The target is Replication protein A 14 kDa subunit B-like, from Mesangiospermae.

Target sequence: MDTSSPSVFVNAELLRVHIGKKVRAVVHVIQSDGEITTGKSTDEHQLIVKGLPHVSLMSYVEVIGIAESDQSIRAETWTNFGNTFDTQSYNQVCQLANGEFKGLFL

Starting minibinder: NEDAGVTPEQKAARIARHEVEFDEVDKRLKEAAENEKDPKMKAAKELVLMLMRRVRPAIIRSRSLFEEIMKVARKRI

This is the structural model for those sequences.
């Protein structure tokens, strides 16, 4: 692609309509073993991230990667925001990007 | 991964540049929303502005998030 690779903002419930697409999500890390990370998405549902190195529990991590299933993302890149993050506002961004005004993100 | 190889000084400089651009875009989007005549689009611009401001700490720290959010905002200026 000749432009920056766009990613779709998602929470856990939105993942199922974007399987195979590049997505962007924030997880609050519950468990991490250096390959599989389980966390709470911005909509409070569980999300599994594969291919993410070990991160501190209770960290908020934004992951960009490929949606592999209705519950999982294969990580390509990430940013660790530490232990504080406005999950409610990020979730509203996800809803905006997938609702009536999704054209703003396209 | 995004912060791999980035020194604290480089990160601070990036944040400072992002803060300046964010403030410029914030001002322009606010003006665009104030001048918008379609109530539905006005509400959309105001929502984007509100969410930008709430997520600002993360936006200015992350290059990829900054680029995406500024793109969205600039389309509505």

Every structure and every change in binding described here comes from computation, and none has been measured in the lab.

## Mutant 1: R61H

R61H makes a far poorer predicted binder than the starting design, which remains the running best. The binder's R61, on helix 2, lies against the ring of F81 on a target strand. With histidine there, the model cannot place the binder reliably, so there are no new contacts to compare and the cause of the drop stays open.

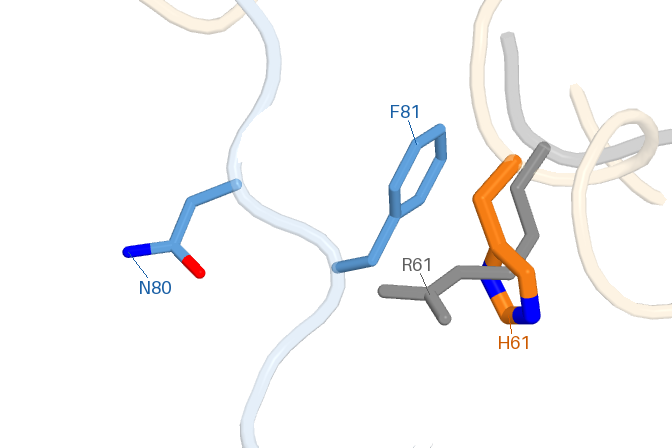
The R61H swap, with the old side chain in gray, the new one in orange, and target N80 and F81 in blue. Here and below, any dashes link polar atoms that lie close in one sampled model; some don't hold up in repeat predictions, and the text doesn't count them.

## Mutant 2: L47M

With L47M, predicted affinity decreases sharply, and the starting design is kept. Leucine and methionine at this helix 2 position both rest against target L96, so the contacts do not explain the loss. A branched leucine may suit the spot better than a more flexible methionine, although both are hydrophobic.

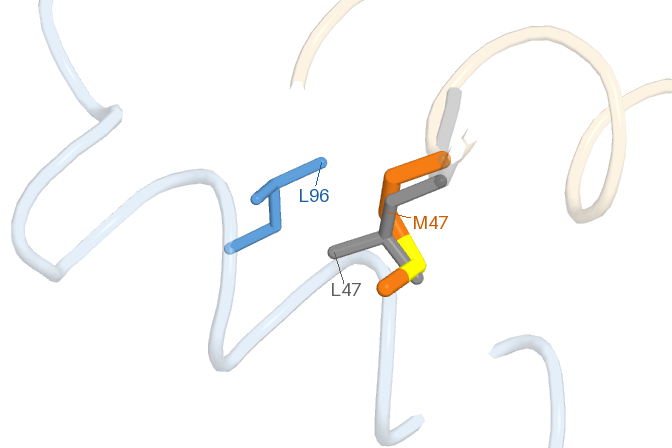
The L47M swap beside target L96.

## Mutant 3: N1H+V55L

N1H+V55L is far more likely to bind, by the model, and becomes the running best. At the binder's N-terminus, histidine lies against target W78 just as asparagine does. On helix 2, V55 touches only target S89, whereas leucine, longer by one carbon, also reaches Y90. Added nonpolar contact with that tyrosine is a plausible source of the gain, but the swaps arrive together and neither can take the credit alone.

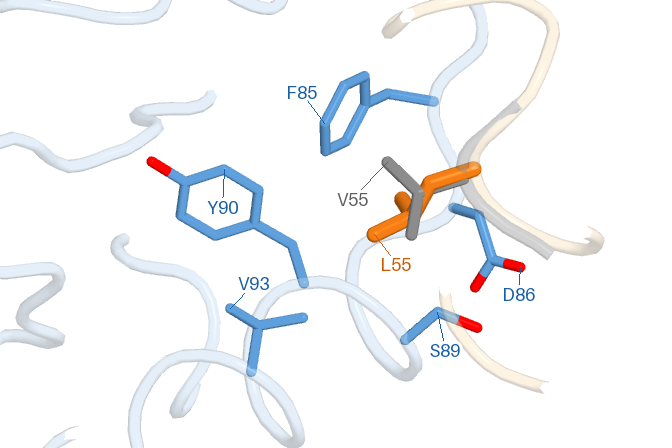
The V55L swap among target F85, D86, S89, Y90 and V93.

## Mutant 4: E2D+L65M

E2D+L65M is a poorer predicted binder than the running best and is set aside. The binder's E2 makes backbone hydrogen bonds with target T77 and W78, and it both touches and hydrogen-bonds to T79. The shorter aspartate keeps only the bond to T77. On helix 3, L65 meets target F9, while methionine shifts to F81 and Y90. Either the looser hold on the target strand or the departure from F9 could account for the decline.

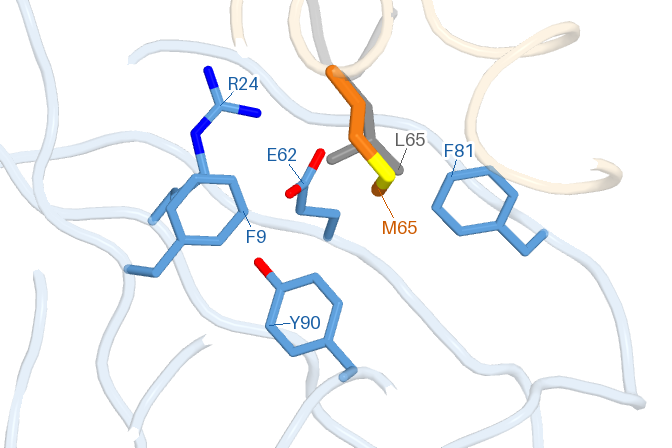
The L65M swap with target F9, F81 and Y90.

## Mutant 5: H1L

Predicted affinity decreases with H1L, so histidine stays. Both side chains lie against target W78, but the mutant loses the backbone hydrogen bond between the neighbouring binder residue, E2, and target T77. This suggests that the first residue affects how the N-terminus settles along the strand, and that greater hydrophobicity alone does not help here.

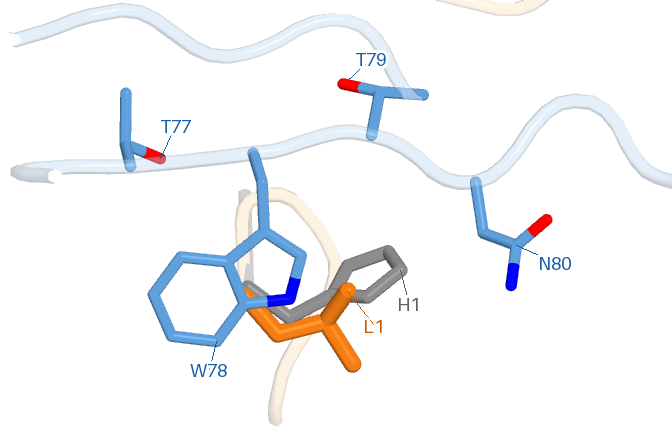
The H1L swap next to target T77, W78, T79 and N80.

## Mutant 6: R76L

R76L gives a better predicted binder and joins N1H+V55L in the running best. Arginine and leucine both contact target L104 from the end of helix 3, but leucine offers a compact, uncharged partner for that hydrophobic side chain.

Next door, the binder's K75 gains contact with target L104 and hydrogen bonds to the backbone of G103 and L104, while the binder's L47 draws away from target L96. The benefit may therefore come partly from a better seating of the helix end.

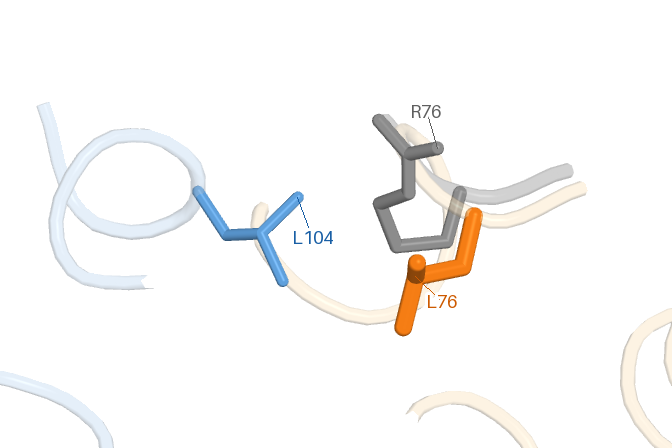
The R76L swap beside target L104.

## Mutant 7: L55F

By the model, L55F is much less likely to bind, and leucine is retained. Phenylalanine keeps leucine's contacts with target S89 and Y90 and extends to F85 and D86. Elsewhere, the binder's E2, R54 and E68 pick up contacts with target T79, Q92 and R24, respectively.

However, the salt bridge from binder R54 to target D86 disappears, as do the backbone hydrogen bonds from binder E2 to target T77 and from binder S64 to target R24. The ring is probably too bulky to fit without shifting the interface, and the new contacts do not compensate.

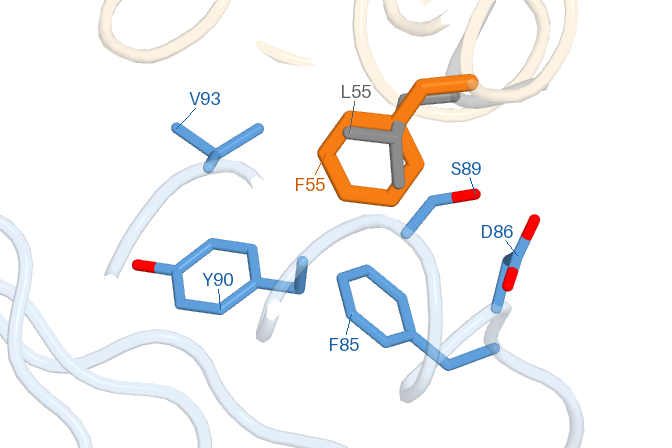
The L55F swap among target F85, D86, S89, Y90 and V93.

## Mutant 8: R61P+L65H

R61P+L65H lowers predicted affinity and is not carried forward. Proline gives up the arginine's contact with target F81 and finds no lasting replacement. Histidine at 65 still meets target F9 and also reaches Y90. Between the swaps, binder S62 loses target F81, and binder S64 loses its backbone hydrogen bond to target R24. Proline may distort the end of helix 2 and the turn that follows, though its effect cannot be separated from the histidine's.

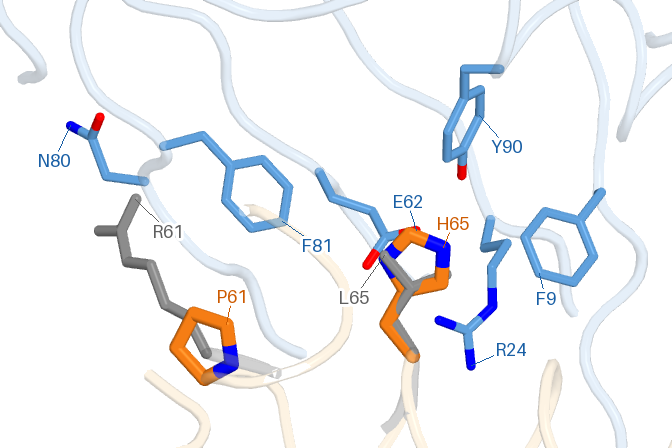
The R61P and L65H swaps with target F9, R24, F81 and Y90.

## Mutant 9: L51T+S62H

The model rates L51T+S62H less likely to bind, leaving the running best unchanged. The binder's L51 spans S89, Q92 and V93 on a target helix, while the smaller, more polar threonine reaches only S89. Histidine at 62 keeps the serine's contact with target F81 and adds T79.

Binder L47 gains contact with target Q92 and L96, and binder I69 with V93. Yet binder E2 loses its backbone bonds to target T77 and W78, and binder R54 its salt bridge to D86. Thinner coverage of the helix and crowding near the strand are both possible causes.

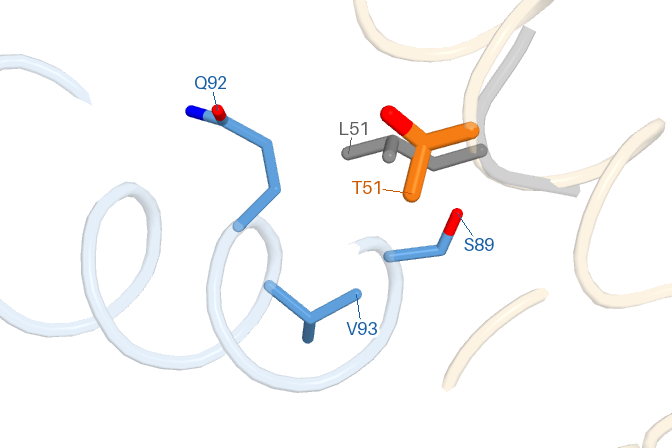
The L51T swap facing target S89, Q92 and V93.

## Mutant 10: E2F+L65S

E2F+L65S yields a poorer predicted binder, and neither swap is kept. Phenylalanine only grazes target W78 and T79, without the backbone hydrogen bonds that E2 makes. Serine at 65 trades leucine's contact with target F9 for hydrogen bonds to R24 and E62.

Binder I69 gains target V93, but binder R61 parts from target F81 and binder S64 from target R24. The new polar bonds apparently do not repay the combined losses, though either swap could be responsible.

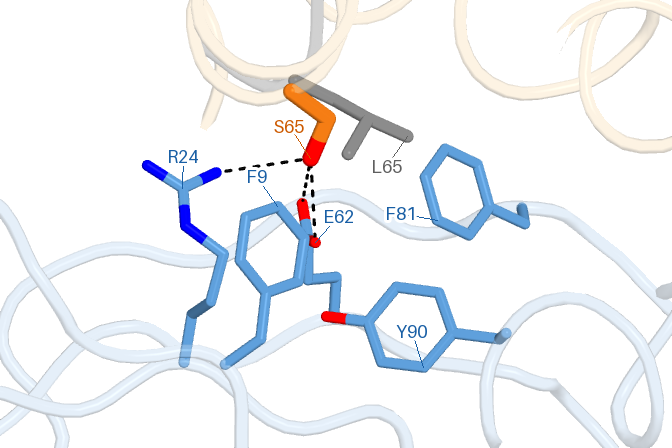
The L65S swap with target F9, R24 and E62.

## Mutant 11: L47R+K75R

Predicted affinity is about level with L47R+K75R, so the running best stands. By now the binder's L47 only brushes target Q92 and L96, and arginine is similarly marginal near Q92 and Q95. At 75, arginine reproduces lysine's contact with target L104 and its hydrogen bonds to the backbone of G103, L104 and L106. Either long, positively charged donor seems able to serve this stretch.

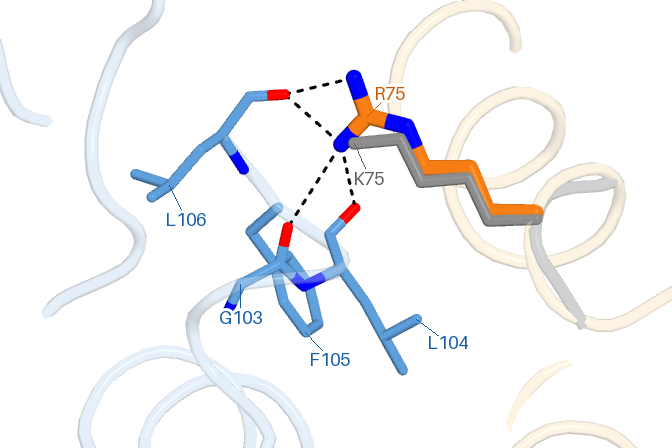
The K75R swap alongside target G103, L104, F105 and L106.

## Mutant 12: L55H+L65E

L55H+L65E is far less likely to bind, by the model, and is dropped. In the running best, binder L55 meets target S89 and Y90, and binder L65 meets target F9. The mutant has no dependable modelled placement, so its contacts are unknown. Putting polar or charged groups against these largely aromatic surfaces probably carries a cost for shedding water, but each swap's share is unclear.

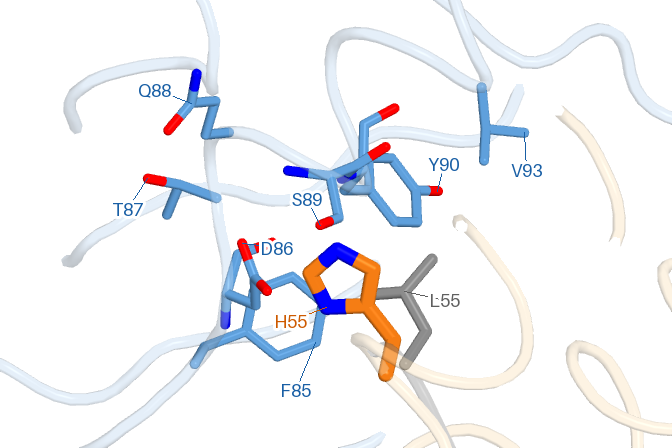
The L55H swap, with the mutant laid onto the running best's pose, near target F85, D86, S89, Y90 and V93.

## Mutant 13: A58V

A58V leaves predicted affinity essentially unchanged, and alanine stays. Both side chains sit against target F81 and F85. With valine, binder R61 loses F81, and binder R54 exchanges its salt bridge to target D86 and hydrogen bond to S89 for simple contact with S89. The site seems to accept a slightly larger residue, with any benefit perhaps offset by its neighbours' losses.

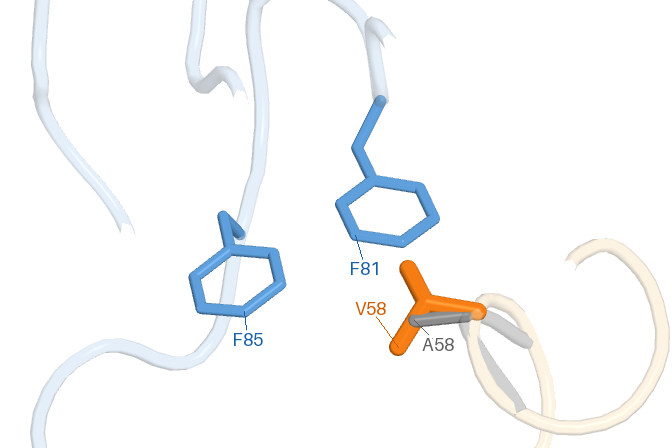
The A58V swap beside target F81 and F85.

## Mutant 14: E68A

E68A is about as good a predicted binder as the running best and is not adopted. Alanine touches target F9 as glutamate does, and binder K71 gains a hydrogen bond to the backbone of target L106. The contact with F9 probably needs only the part of the side chain nearest the helix, leaving the acidic group dispensable.

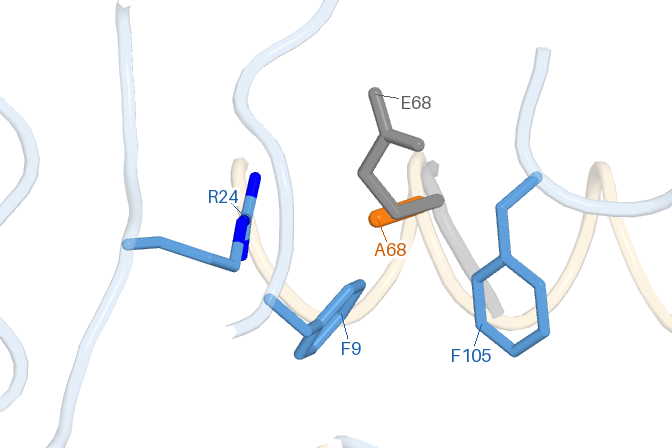
The E68A swap with target F9, R24 and F105.

## Mutant 15: K71Y

With K71Y, the model finds binding about equally likely, and lysine is kept. The binder's K71 hydrogen-bonds to the backbone of target F105, whereas tyrosine leans against F105 and L106. Binder K75 meanwhile loses its bonds to the backbone of target L104 and L106. Nonpolar contact gained and hydrogen bonding lost may roughly cancel.

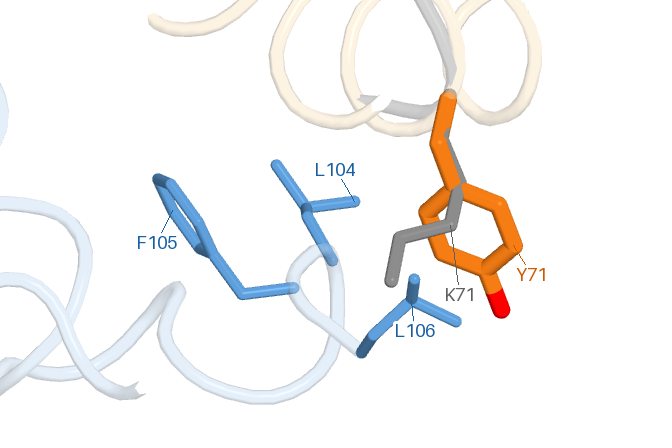
The K71Y swap alongside target L104, F105 and L106.

## Mutant 16: R61L

R61L makes little difference to predicted affinity, so the running best holds. Leucine lies against target F81 just as arginine does, which suggests that arginine contributes its aliphatic stem more than its charge. Histidine's large predicted loss here, although seen in the starting design, warns against treating the position as free.

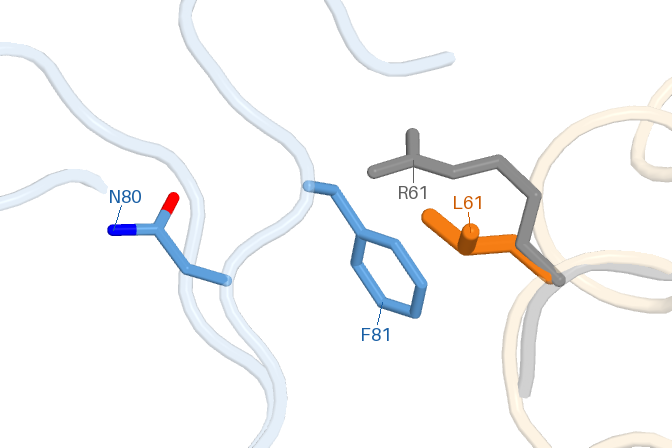
The R61L swap beside target N80 and F81.

## The overall best

The best design is mutant 6, which carries N1H+V55L+R76L. It is a far better predicted binder than the start, and its interface is modelled with confidence.

Final sequence: HEDAGVTPEQKAARIARHEVEFDEVDKRLKEAAENEKDPKMKAAKELVLMLMRRLRPAIIRSRSLFEEIMKVARKLI

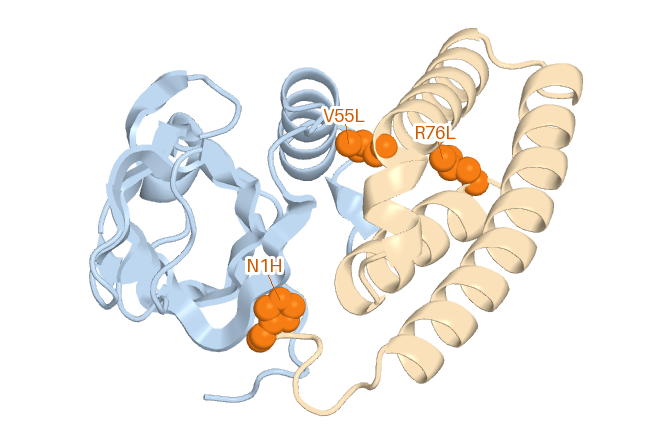
The whole final complex, with the target in pale blue, the binder in pale orange, and the side chains from N1H+V55L+R76L as orange spheres.

## What this target wants

At the centre of the interface, the predictions favor aliphatic side chains on binder helix 2: L51 against target S89, Q92 and V93, L55 against S89 and Y90, and alanine or valine at 58 against F81 and F85. Arginine and leucine serve about equally at binder position 61, over target F81. Designs that keep binder L65 on target F9 also rank higher, though every replacement there comes with a second swap.

At the binder's N-terminus, the model prefers histidine to leucine beside target W78, with binder E2 holding its backbone bonds to T77 and W78. At the other end, it favors leucine at 76 against target L104, with lysine or arginine at 75 bonding to the nearby target backbone. Binder positions 68 and 71 tolerate the swaps tried.

The predictions argue against phenylalanine at binder position 55, histidine at 61 and methionine at 47. Less firmly, since the evidence comes from paired swaps, they discourage proline at 61 and polar residues at 51, 55 and 65. Several poorer predicted binders gain side-chain contacts while losing the backbone hydrogen bonds of binder E2 or S64, so those bonds are worth checking after any swap.